Client: My target is selenoprotein B of the glycine/betaine/sarcosine/D-proline reductase family, possibly just one domain of it, and my binder is a nanobody.

Target: MERDRYLEQWAAWLPAALVWLAQDPPNYRDSEGTIPKPARPVLGIQRVDGPLRVALLSSSAAYDTATQPAYNEHCVIGDSSWRVFPYDLPDERIDFAHEHFDRAPARRDPELVLPRRALRATGVETTAHAISWSGYSMDWPGLLHQTIPQMVAQVKADNANAALLVPV

Starting nanobody: QVQLQESGGGLVEAGGSLRLSCLGSGLDFELYNMGWFRQAPGKEREFVASIYAVSGTTNYADSVKGRFTISRDNAKNTVYLQMSSLKPEDTAVYYCAGNRYGAYDVWGQGTQVTVSS

Where does it sit?

Consultant: It is modelled against target loops that include Gln68 to Cys75, Ser80, Trp82 and Asp139, beside a helix carrying Gly142 and Gln146. Numbering runs sequentially along each chain, not by an antibody scheme. All structures and outcomes here come from computation, not experiment. Each design is compared with the parent, the best one so far.

Client: What does T57H do, in CDR2?

Consultant: It ranks lower. The binder's Thr57 only grazes target His74, and with the larger histidine the model finds no reliable placement for the nanobody. So faint a contact doesn't explain that.

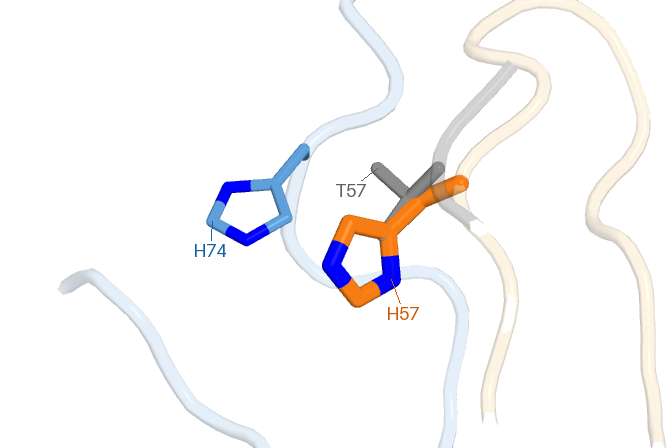
T57H near target His74, with the old side chain gray, the new one orange and the target blue. Only one of the repeated predictions is pictured each time, with dashes for its possible hydrogen bonds; the discussion ignores those that don't recur across predictions.

Client: And N59I, further along CDR2?

Consultant: That comes out far behind in the prediction. Asn59 has no lasting contact with the target, yet the complex becomes uncertain with isoleucine. The cause may lie within the nanobody itself.

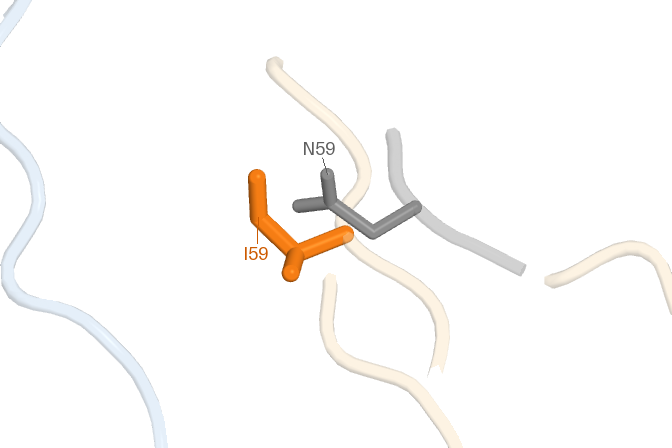
N59I, with no target residue close enough to draw.

Client: What about L31Y+Y101W+Y104Q, spanning CDR1 and CDR3?

Consultant: It ranks far lower, with no dependable pose. In the parent, Leu31 brushes target Ile77 and Tyr104 rests on target Gln68 and Pro69. Tyr101 lies against target Ser80, Gly142 and Gln146, its backbone hydrogen-bonded to that of Trp82. Tryptophan may crowd that spot and glutamine removes a ring, but the effects can't be separated.

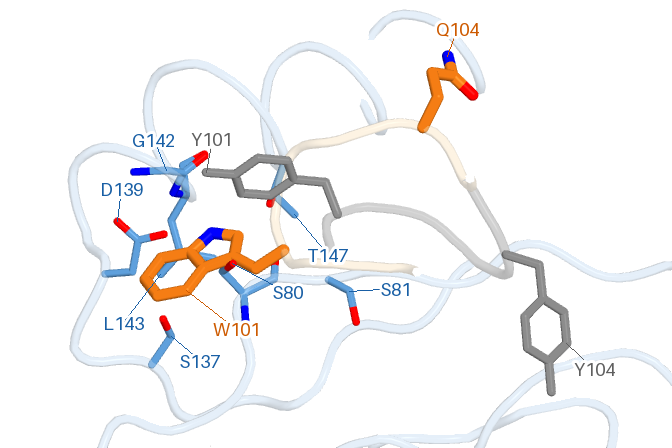
Y101W and Y104Q on the parent's pose, near target Ser80, Asp139 and Gly142.

Client: How does R100L fare in CDR3?

Consultant: It falls far behind in the prediction. Arg100 forms a salt bridge with target Asp139, which uncharged leucine cannot do. That loss plausibly explains why the model no longer settles on a pose.

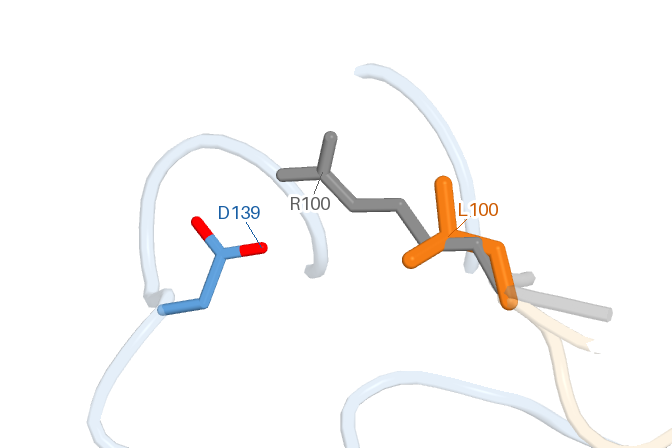
R100L on the parent's pose, beside target Asp139.

Client: And Y104H alone?

Consultant: This also ranks far lower, and the docking becomes unreliable. Histidine is smaller and more polar than tyrosine, so it probably covers target Gln68 and Pro69 less well. Proline rings often pair well with broad aromatic faces.

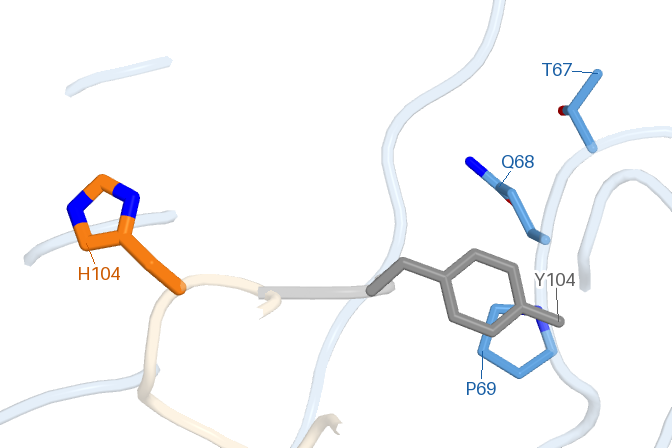
Y104H on the parent's pose, by target Thr67, Gln68 and Pro69.

Client: What happens with Y52Q+A53T+Y101L?

Consultant: The prediction puts it far behind, without a credible complex. The parent's Tyr52 lies along target Ala70, Tyr71 and Asn72 and hydrogen-bonds to the Ala70 backbone, while Ala53's backbone bonds to Asn72. Losing the rings at both 52 and 101 is a likely cost, though no single mutation can be blamed.

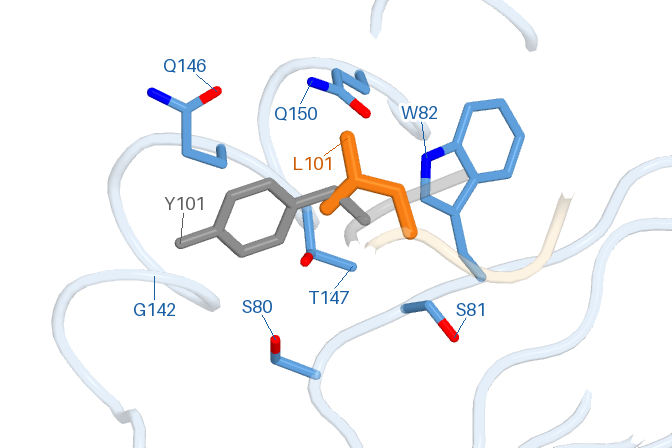
Y101L on the parent's pose, among target Ser80, Trp82, Gly142 and Gln146.

Client: What about N99Q, in CDR3?

Consultant: It ranks far lower. Asn99 is just within reach of target Pro69, Ser81 and Arg83, and glutamine adds only one methylene, yet the pose becomes doubtful. The contacts don't show why.

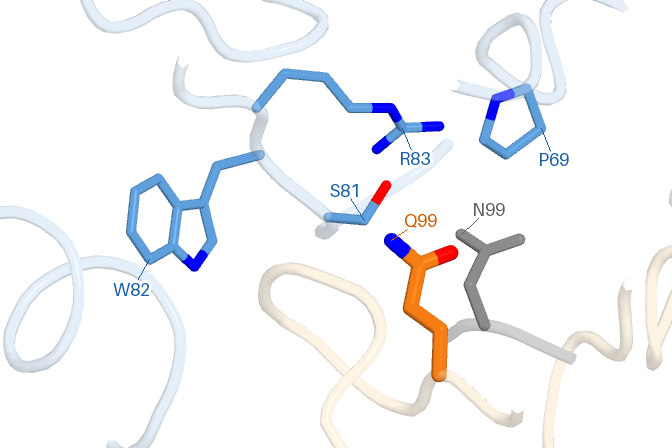
N99Q near target Pro69, Ser81 and Arg83.

Client: And N33L, in CDR1?

Consultant: That comes out far behind in the prediction, with no settled placement. Asn33 lightly touches target Asn72 and Asp79, and such polar neighbours may suit an amide better than a hydrocarbon.

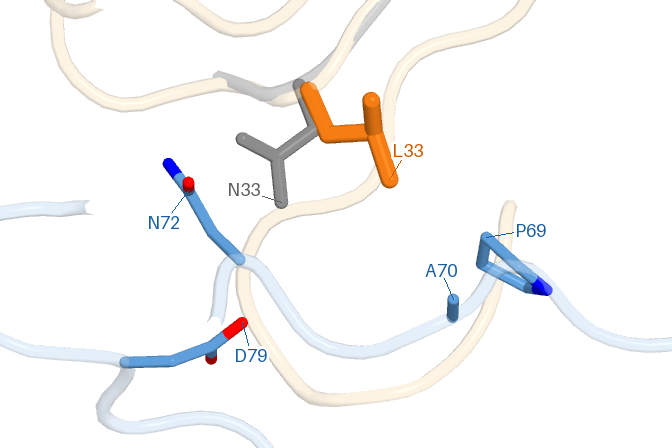
N33L on the parent's pose, near target Asn72 and Asp79.

Client: How about Y52F+A53S+Y104N?

Consultant: It ranks far lower and yields no trustworthy pose. Phenylalanine lacks the hydroxyl Tyr52 offers the target's Ala70 backbone, serine adds polarity beside target Asn72, and asparagine removes the ring over target Pro69. Any of these could contribute.

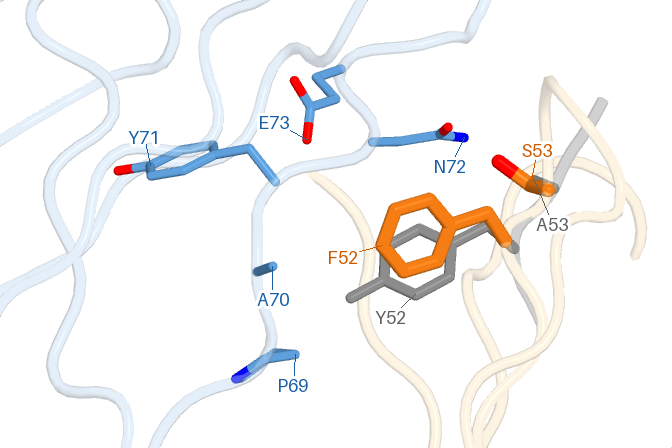
Y52F and A53S on the parent's pose, along target Pro69 to Glu73.

Client: And A53K+R100P+Y101N?

Consultant: Far behind in the prediction, with the arrangement unresolved. It puts a long, charged side chain near target Asn72, gives up the charge facing target Asp139 and removes the Tyr101 ring. Proline may also distort CDR3, but the causes are entangled.

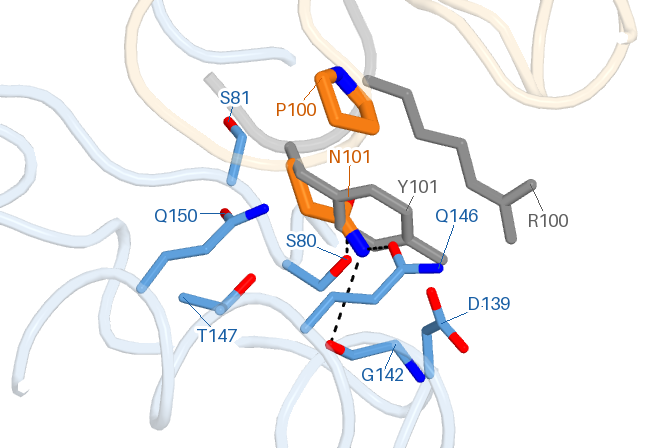
R100P and Y101N near target Asp139, Gly142 and Gln146.

Client: What does L31V do on its own?

Consultant: It ranks far lower. Leu31 makes only glancing contact with target Ile77, too little to explain why valine leaves the pose uncertain. Branching close to the backbone might alter CDR1's shape.

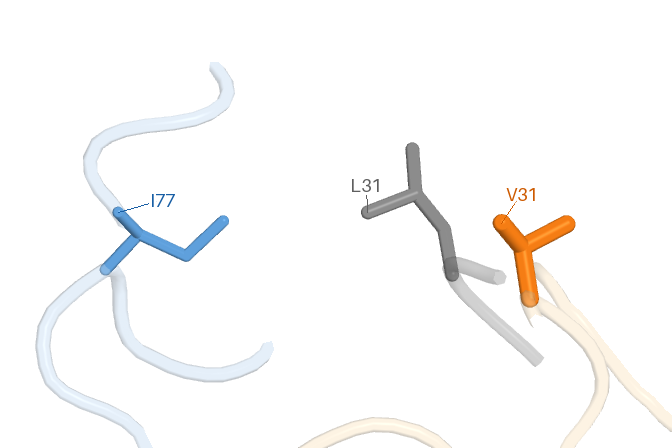
L31V beside target Ile77.

Client: What about S55P+T57H+N99W?

Consultant: It comes out ahead in the prediction and becomes the parent. Trp99 packs against target Pro69, and His57 against target His74. Pro55 gives up serine's hydrogen bond to target Asn72 and its contact with His74. In the framework, Phe37 now meets target Pro69, while Glu44 touches target Thr67 and forms a salt bridge with Arg93. Tyr52's packing on target Ala70 and Ala53's bond to Asn72 disappear.

These scattered changes suggest that the nanobody shifts. A broad indole against proline is a plausible benefit, but Trp99 isn't isolated, and since T57H alone ranks lower, context evidently matters.

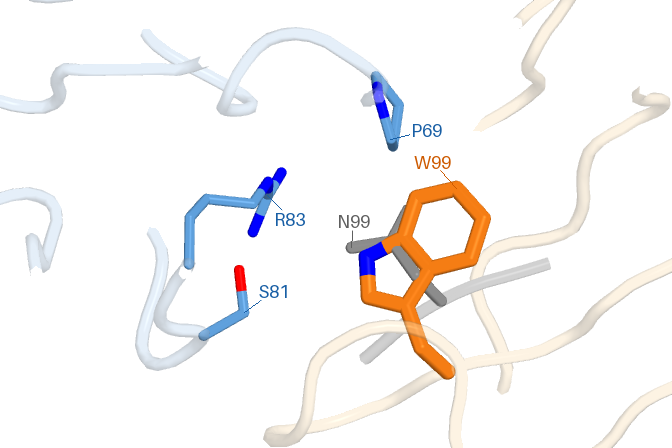
N99W near target Pro69, Ser81 and Arg83.

Client: How does G102K do on that parent?

Consultant: It ranks about level, so glycine stays. Both residues hydrogen-bond to target Gln150 through the backbone. Lysine adds contact with target Trp82, and the binder's Ala103 gains one with target Arg83, but the extra contact brings no clear predicted benefit.

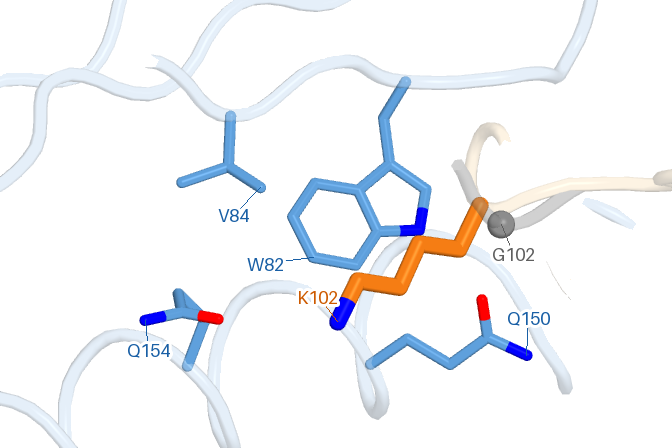
G102K near target Trp82, Val84 and Gln150.

Client: And A103P next door?

Consultant: That ranks higher and is carried forward. In this parent Ala103 only skims target Trp82, whereas proline packs against it. Ring-on-ring contact and a stiffer CDR3 may outweigh the losses: Tyr52's hydrogen bond to the target's Tyr71 backbone, and Tyr104's bond to the Thr67 backbone and contact with Gln68.

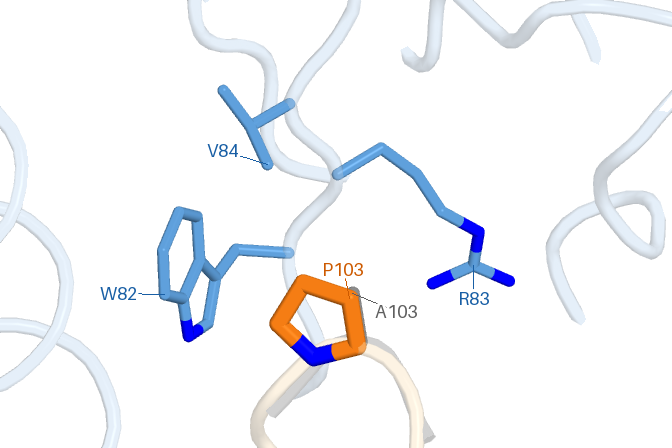
A103P beside target Trp82, Arg83 and Val84.

Client: What about P55D, back in CDR2?

Consultant: The prediction puts it ahead, making it the new parent. Pro55 by now leans on target Cys75, while aspartate hydrogen-bonds to target Asn72. The binder's Val54 takes up the Cys75 contact and loses its own backbone bond to Asn72. A short carboxylate seems well suited to that amide.

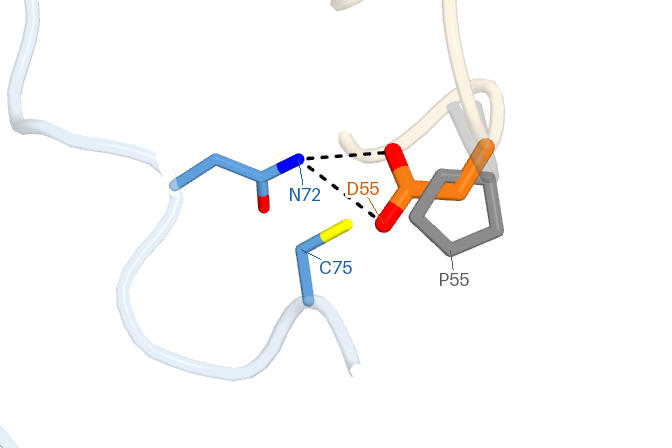
P55D near target Asn72 and Cys75.

Client: And V54I?

Consultant: It comes out about even, so valine stays. Both side chains sit against target Cys75 and Ile77, and this hydrophobic patch apparently gains nothing from an extra carbon.

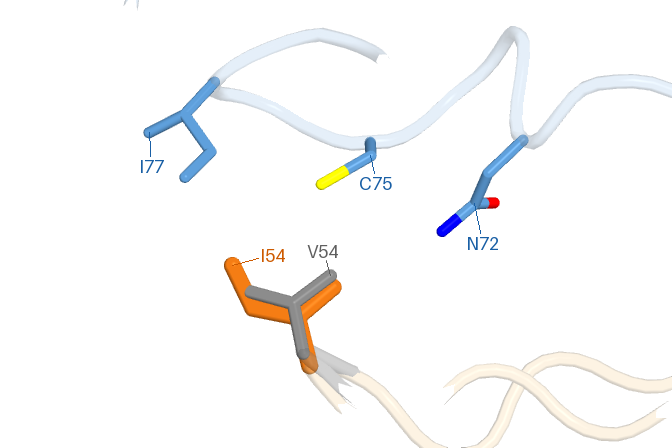
V54I near target Asn72, Cys75 and Ile77.

Client: What does D55T do?

Consultant: It ranks lower. Threonine keeps the hydrogen bond to target Asn72 and touches Cys75, and His57 gains contact with target His74. However, Val54 comes off target Cys75 and Ile77, and Tyr52 loses a hydrogen bond to target Arg83. Bonding to Asn72 seems not to be enough if the neighbours are disturbed.

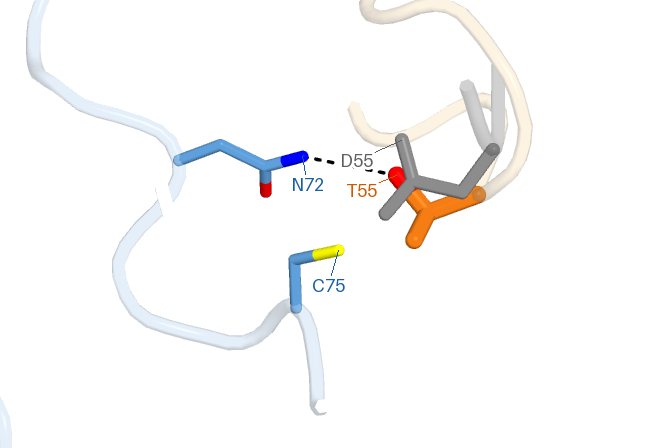
D55T beside target Asn72 and Cys75.

Client: And D55E+N59S+W99K?

Consultant: It comes out far behind in the prediction, with no convincing pose. Glutamate lengthens the side chain facing target Asn72, serine replaces an asparagine that just grazes target Ala70, and lysine removes the indole from target Pro69. That last loss looks costly, but it isn't tested alone.

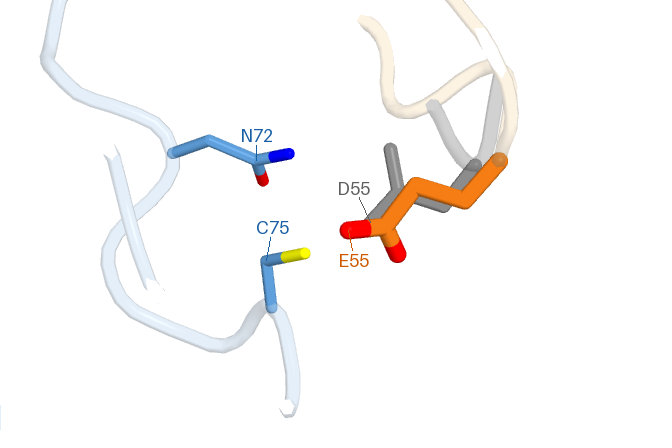
D55E on the parent's pose, near target Asn72 and Cys75.

Client: Which design is best overall?

Consultant: The one carrying S55D+T57H+N99W+A103P. It ranks far higher than the start and its predicted interface is confident, though real binding is unknown.

Its sequence: QVQLQESGGGLVEAGGSLRLSCLGSGLDFELYNMGWFRQAPGKEREFVASIYAVDGHTNYADSVKGRFTISRDNAKNTVYLQMSSLKPEDTAVYYCAGWRYGPYDVWGQGTQVTVSS

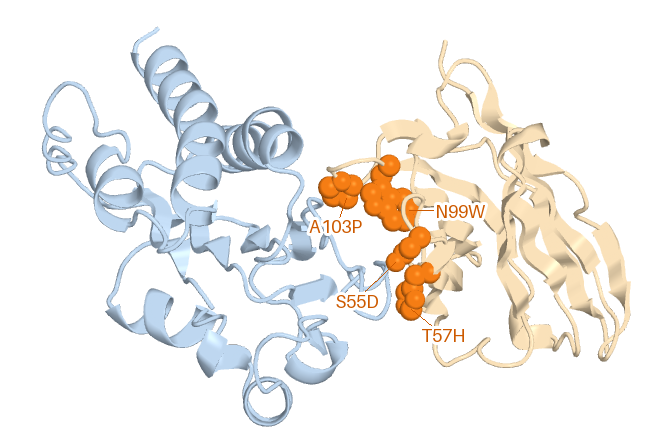
The final complex, with the target pale blue, the binder pale orange and the side chains that differ from the start as orange spheres.

Client: So what does this target want from a binder?

Consultant: The predictions favor aromatic side chains around target Pro69, supplied by Trp99, Tyr104 and the framework's Phe37 and Phe47. Phe47 also pairs its backbone with that of target Ala66, and acidic Glu44 meets target Arg93.

In CDR3, they favor Tyr101 against the target's helix, with hydrogen bonds to target Asp139 and the Trp82 backbone, and proline at 103 against Trp82. Position 102 reaches target Gln150 through its backbone and accepts glycine or lysine.

In CDR2, they favor Tyr52, which bonds to the target's Ala70 backbone and Arg83. They also favor valine or isoleucine at 54 for target Cys75 and Ile77, and aspartate over proline or threonine at 55 for target Asn72.

They argue against replacing Tyr104 with smaller polar residues. Every design that alters Tyr52 or Tyr101 also ranks far lower, though always with other mutations present. Replacing Arg100 is risky too, even though its salt bridge is not among the final contacts. Finally, light contact doesn't make a position free to change: single mutations at 31, 33 and 59 each put the starting design far behind in the prediction.